User: Which surface of the target, a winged helix-turn-helix domain-containing protein from Planctomycetota, does this 78-residue minibinder cover?

Target: MTPNHRSNDPPTSAMAGRDMESSGLARMQRGRCLRAVIETPGLTAREIEDRTEVKAHKRLPELRQSGLVVNGPARVCRISGRRAMTWLPAKHATTSRGDCA

Starting binder: MSEEEIVRIVAKVFEVSPERIERRAREVSPEEAMRAYARRNEGQARAEREGLPELSEEQSVEAAVGYYYLMLREARRQ

In silico complex, binder last:
């Protein structure tokens, strides 16, 4: 069992010097995350992170805010072993042809 | 899905205007654009760890165009 804690002074706080949210790096990372969601709908953020090697937890909410992805049912993540929301492409973000209308 | 819809998706992902994507797409070879995107994509893990400089606006447009052509190709294989 892996506890989750909220201390913000742990060894990971070194990330303060890497504010790349509006950088070109973040743009590339959003692209990688979106492709992962389109190619394999229903992955958790950690599963996407494992596949793409980017900070999916930051990128996916940005894509959701832009209307490109939505959340799906929660399930146990295959990487972390913890329950997590899944991610699905929004209808208009899929590249499949429309077959209705 | 239309080409216009794909452009709008890419514009949101890369935070560049759809007009810049469309204009630049007419100026480059699709194959070259996709190759350039792939090369930048391969450097992402290193850039994240080493703190490499962010992409310029022009580099972001170039990456967006490559990404656009990848999405277009995949949409047409459906």
């Amino acid at each position: 069992m892996t506890p989750n804690h909220r201390s913000n002074d742990p060894p990971t706080s070194a990330m303060a010097g890497r504010d790349m949210e509006s950088s070109g790096l973040a743009r590339m990372q959003r692209g990688r995350c979106l492709r992962a969601v389109i190619e394999t709908p229903g992955l958790t953020a950690r599963e996407i992170e494992d596949r793409t090697e980017v900070k999916a937890h930051k990128r996916l909410p940005e894509l959701r805010q832009s209307g490109l992805v939505v959340n799906g049912p929660a399930r146990v993540c295959r990487i972390s072993g913890r329950r997590a929301m899944t991610w699905l492409p929004a209808k208009h973000a899929t590249t499949s042809r429309g077959d209705c209308a | 899905m239309s080409e216009e819809e794909i452009v709008r998706i890419v514009a949101k992902v890369f935070e560049v205007s759809p007009e810049r994507i469309e204009r630049r797409a007419r100026e480059v070879s699709p194959e070259e654009a996709m190759r350039a995107y792939a090369r930048r994509n391969e450097g992402q893990a290193r850039a994240e760890r080493e703190g490499l400089p962010e992409l310029s606006e022009e580099q972001s447009v170039e990456a967006a165009v490559g990404y656009y052509y990848l999405m277009l190709r995949e949409a047409r294989r459906q």

Expert: It mainly covers the helical stretch from target G24 to R35, where L25 and M28 offer nonpolar surface among several arginines, and it reaches target S66 and L68. The binder uses helices 1, 3 and 4 and nearby loops. All contacts and outcomes here come from evaluating the interfaces of computed structures, not from measurement.

User: What does the first trial, F14W/E48Q, do?

Expert: Predicted affinity falls. In binder helix 1, W14 still rests against target R27 and M28 but loses the backbone hydrogen bond to R27. In helix 3, Q48 keeps the hydrogen bond to target Q29 but leaves L25. The binder also shifts, and neither mutation can be blamed alone.

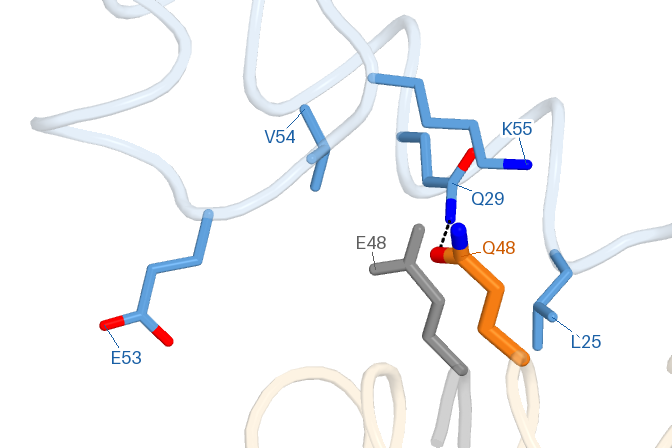
E48Q near target L25, Q29 and K55, with the old side chain gray, the new one orange and target residues blue. Throughout, dashed lines are the polar contacts of just the one model drawn; the text follows the consensus of the predictions, so the two can differ.

User: What about E15L, in the loop after binder helix 1?

Expert: Predicted affinity rises, making this the current lead. The glutamate forms salt bridges with target R27 and R30, whereas leucine lies against target M20 and S22. Nonpolar contact may be worth more here than charge pairs that compete with water.

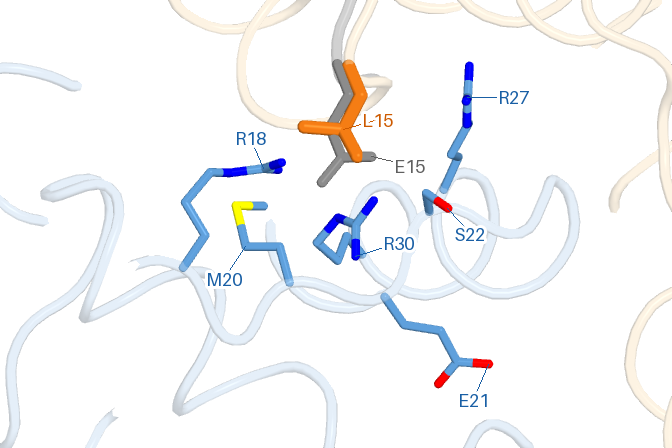
E15L with target M20, S22, R27 and R30.

User: And adding Y37A/Q44A in helix 3?

Expert: That brings a large predicted loss. In the current lead, both side chains touch target M28, and Q44 also meets target L25. With two alanines, the binder cannot be placed reliably, perhaps because too little remains to cover that patch.

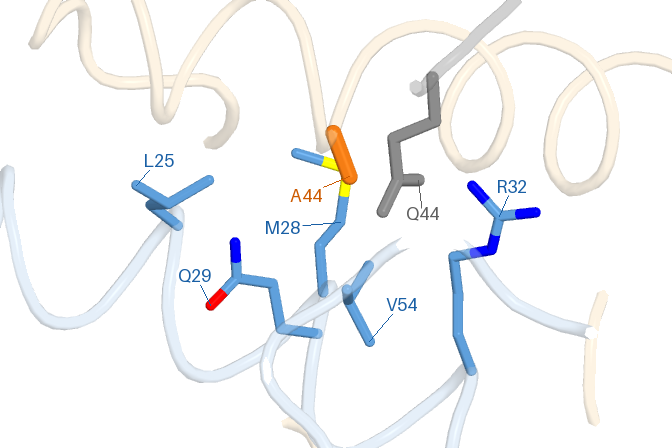
Q44A with target L25, M28 and R32.

User: How does Q44E fare alone?

Expert: Predicted binding is essentially unchanged, so Q44 stays. Glutamate keeps the contacts with target L25 and M28 and adds a salt bridge to R32. The cost of drawing a charge partly out of water may offset the new pairing.

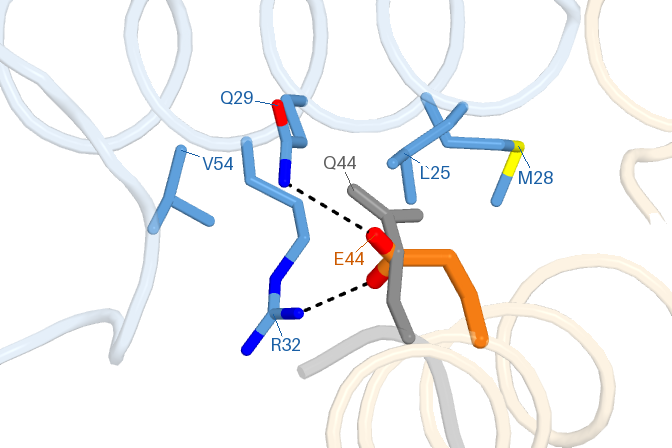
Q44E with target L25, M28 and R32.

User: What does Y67F do in helix 4?

Expert: Predicted affinity holds about level, and the mutation is not kept. Tyrosine lies against target G31 and R35 and hydrogen bonds to the G31 backbone. Phenylalanine gives up that bond but still touches both and adds target L34, suggesting that the ring matters more than the hydroxyl.

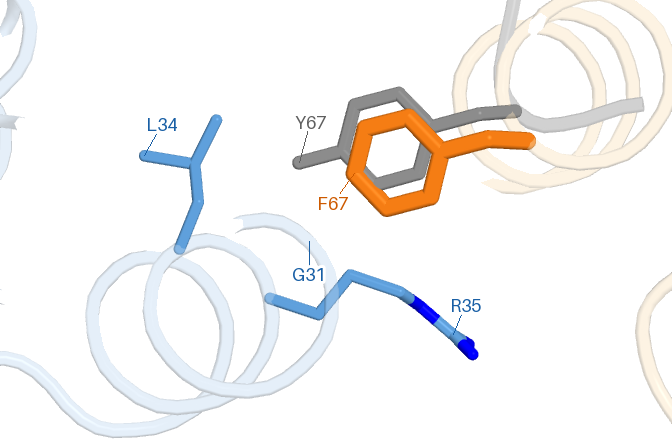
Y67F with target G31, L34 and R35.

User: What happens with Q44I/Y67V?

Expert: Predicted affinity decreases sharply. Binder I44 keeps target M28 and trades L25 for R32, while V67 makes no lasting contact. Valine may be too short to replace the ring, though this trial does not separate the two mutations.

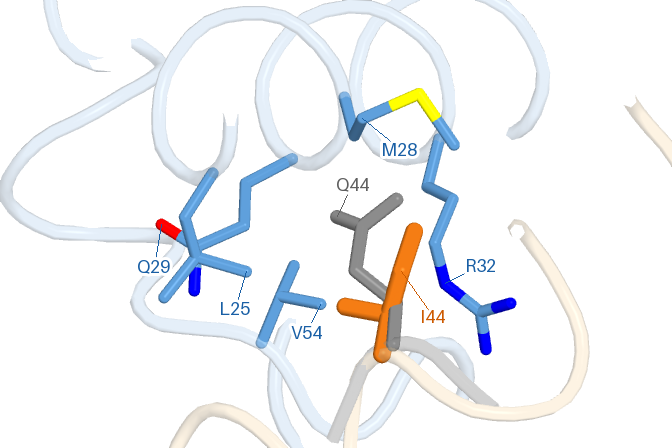
Q44I with target L25, M28 and R32.

User: And V13P in helix 1?

Expert: It is predicted to weaken binding greatly. Valine touches target R30 and hydrogen bonds to it through the backbone. With proline, the binder sits differently, and position 13 meets target I38 and K91. Proline lacks an amide hydrogen and may distort this end of the helix.

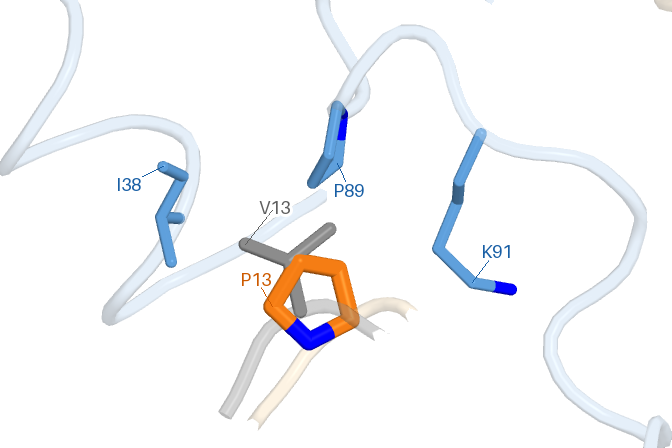
V13P in an overlay with target I38, P89 and K91.

User: What comes of the loop mutations L15F/L55K?

Expert: Predicted binding is much reduced. The binder's leucines cover target M20 and S22 from position 15, and G24 and M28 from position 55. The variant docks differently, with F15 only grazing target K91 and binder K55 finding no stable partner. Lysine plausibly suits the M28 patch poorly, but the bulkier F15 could also contribute.

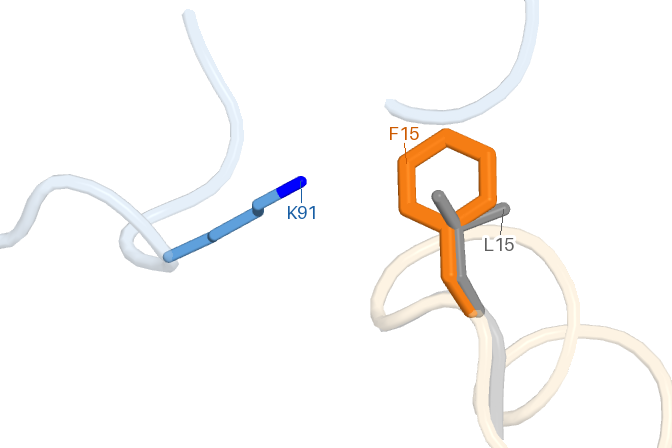
L15F in an overlay with target K91.

User: How about Y67N?

Expert: Predicted affinity falls steeply. Asparagine only brushes target G31 and R35, and the hydrogen bond to the G31 backbone disappears. Since phenylalanine is tolerated, the likely cause is the loss of a broad aromatic face.

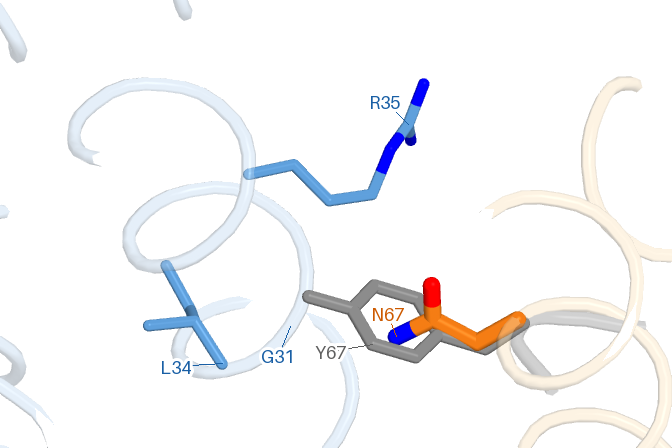
Y67N with target G31, L34 and R35.

User: What does Q44M give?

Expert: It gives a predicted gain and joins E15L in the current lead. Methionine retains glutamine's contacts with target L25 and M28 and also reaches Q29, R32 and V54. Its flexible, nonpolar chain seems to fit this surface better than glutamine or glutamate.

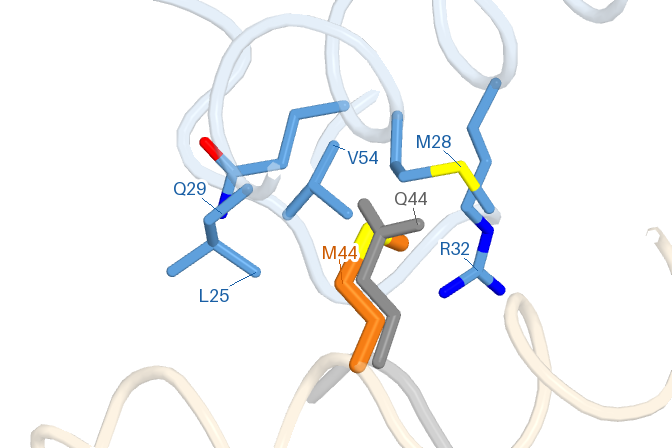
Q44M with target L25, M28, Q29, R32 and V54.

User: And A45E, next door in helix 3?

Expert: There is no clear change in predicted affinity, so A45 remains. Alanine has no consistent target contact. Glutamate forms a salt bridge with target R32 but also approaches target E53, so attraction and repulsion may cancel.

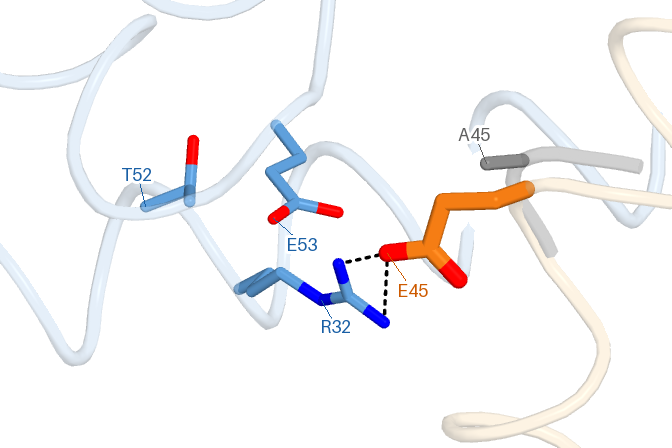
A45E with target R32, T52 and E53.

User: What is the effect of E48Y?

Expert: The predicted loss is large. In the current lead, binder E48 touches target L25, hydrogen bonds to Q29 and forms a salt bridge with target K55. Tyrosine leaves the binder without a dependable placement, possibly because a bulky, neutral ring cannot reproduce that polar network.

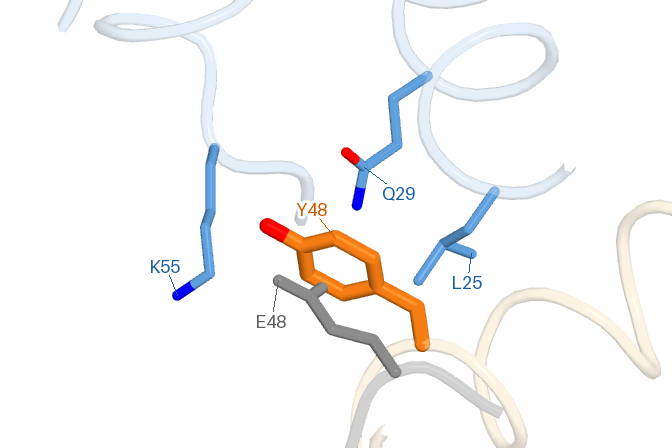
E48Y in an overlay with target L25, Q29 and K55.

User: What about E54A/L55I, in the loop before helix 4?

Expert: Predicted affinity decreases greatly. Binder E54 touches target S23 and hydrogen bonds to the G24 backbone, while L55 covers target G24 and M28. After the change, the binder relocates, with A54 just skimming target R83 and I55 making no sustained contact. Either the missing carboxylate or the altered branching could be responsible.

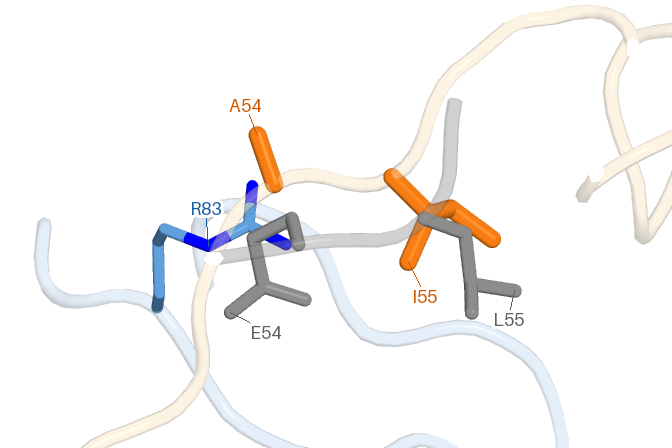
E54A/L55I in an overlay with target R83.

User: How does F14G turn out?

Expert: It is predicted to weaken binding severely. Binder F14 sits against target R27 and M28, with a backbone hydrogen bond to R27, but the glycine variant has no well-defined position on the target. Removing the ring probably leaves a gap, and glycine may also loosen the helix.

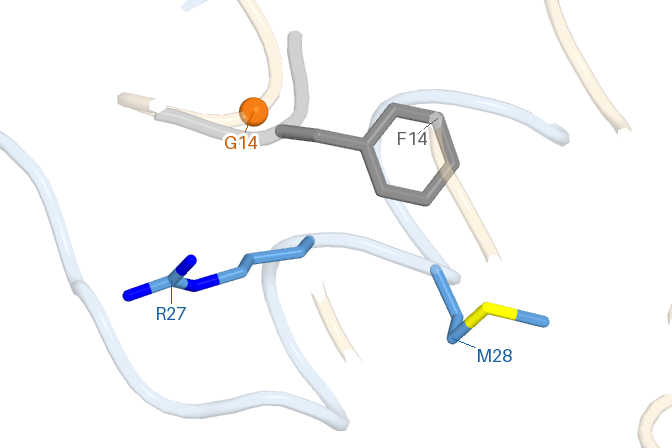
F14G in an overlay with target R27 and M28.

User: And E5I, early in helix 1?

Expert: Predicted binding is sharply reduced. Binder E5 forms a salt bridge with target K91 in the current lead. Isoleucine has no regular partner and the binder docks differently, so the charge pair may help orient it.

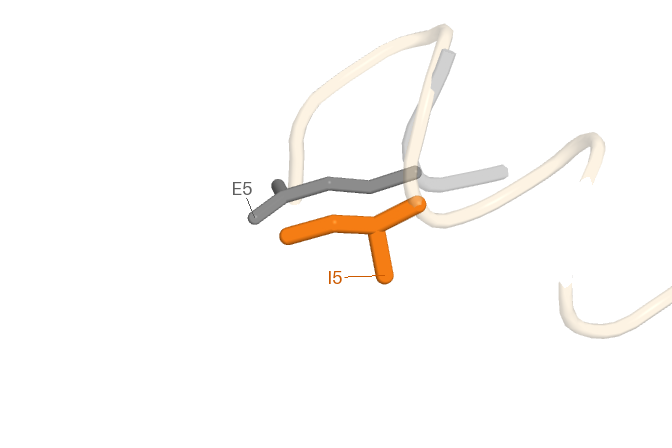
E5I in an overlay, with no target residue near enough to draw.

User: What does the loop mutation V16A do?

Expert: Predicted affinity falls. Valine makes only glancing contact with target R27, and alanine loses even that. So faint a contact does not readily explain the result.

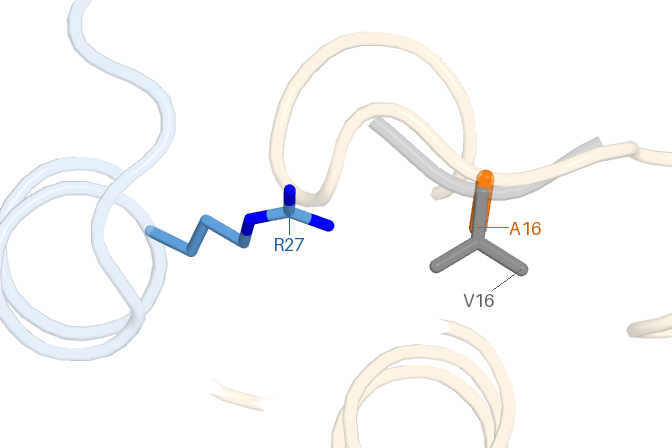
V16A with target R27.

User: What happens with E5L?

Expert: This is a predicted loss. The salt bridge to target K91 goes, leucine makes no lasting contact, and the binder sits differently. Both substitutions point to a use for the glutamate, though the contacts do not explain why isoleucine costs more.

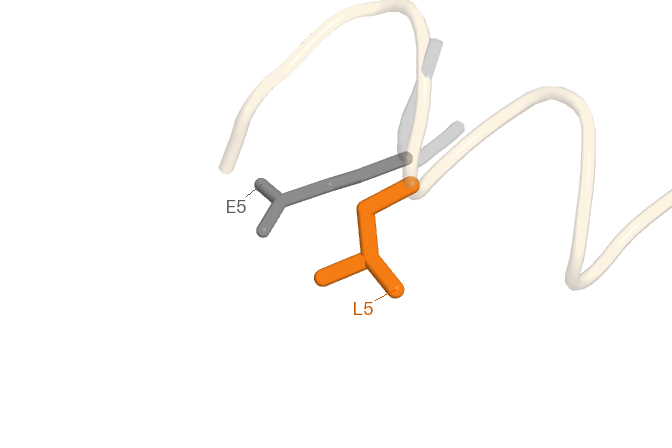
E5L in an overlay, with no target residue near enough to draw.

User: How about F14M/E48L?

Expert: Predicted affinity falls a long way. The pair removes the ring lying against target R27 and M28 and the carboxylate that engages target Q29 and K55, and no reliable arrangement of the complex emerges. Other substitutions at each position also fare badly, so both may contribute.

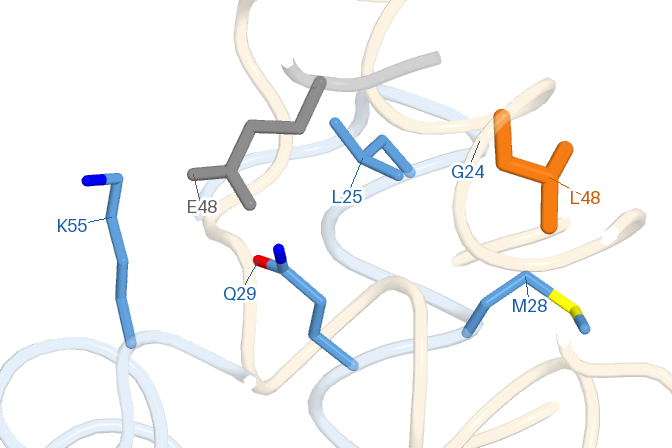
E48L in an overlay with target L25, Q29 and K55.

User: And E54D/S60V?

Expert: Predicted affinity increases, and both mutations are kept. The shorter D54 hydrogen bonds to the backbone of target L25 as well as G24, apparently capping the start of that helix. In binder helix 4, V60 loses serine's hydrogen bond to target R27 but stays against it. Binder L15 and N41 also gain hydrogen bonds to target R27 and R32, respectively. The credit belongs to the pair, since neither is tried alone.

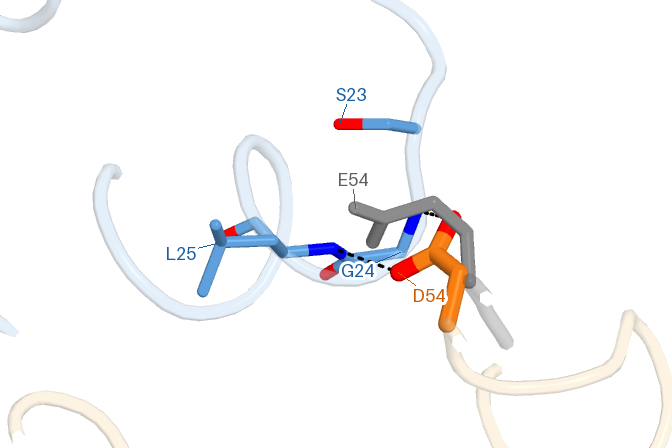
E54D with target S23, G24 and L25.

User: Which design is best overall?

Expert: It is E15L/Q44M/E54D/S60V, whose predicted binding is greatly improved over the start, with a confidently modelled interface.

Final binder: MSEEEIVRIVAKVFLVSPERIERRAREVSPEEAMRAYARRNEGMARAEREGLPDLSEEQVVEAAVGYYYLMLREARRQ

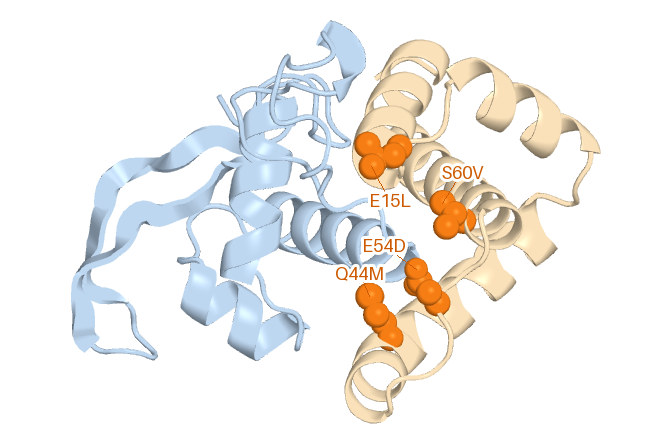
The final complex, with the target pale blue, the binder pale orange and the E15L/Q44M/E54D/S60V side chains as orange spheres.

User: What does this target want from a binder?

Expert: The predictions favor close, largely nonpolar cover around target L25 and M28, supplied by binder F14, Y37, M44 and L55. They also favor leucine at binder 15 beside target M20, an aromatic ring at binder 67 against target G31 and R35, and a binder backbone at 13 to 15 that can hydrogen bond to target R27 and R30.

Acidic side chains appear useful where they have specific partners: binder E48 with target Q29, and binder D54, introduced together with V60, at the backbone of target G24 and L25. Binder E5 is also preferred over leucine or isoleucine, although its salt bridge is not evident in the final model.

The predictions argue against removing the rings at binder 14 and 67, putting proline at 13, trimming V16 or replacing E48 with tyrosine. Extra salt bridges to target R32 bring no predicted gain, so the target's many arginines are not in themselves a reason to add negative charge.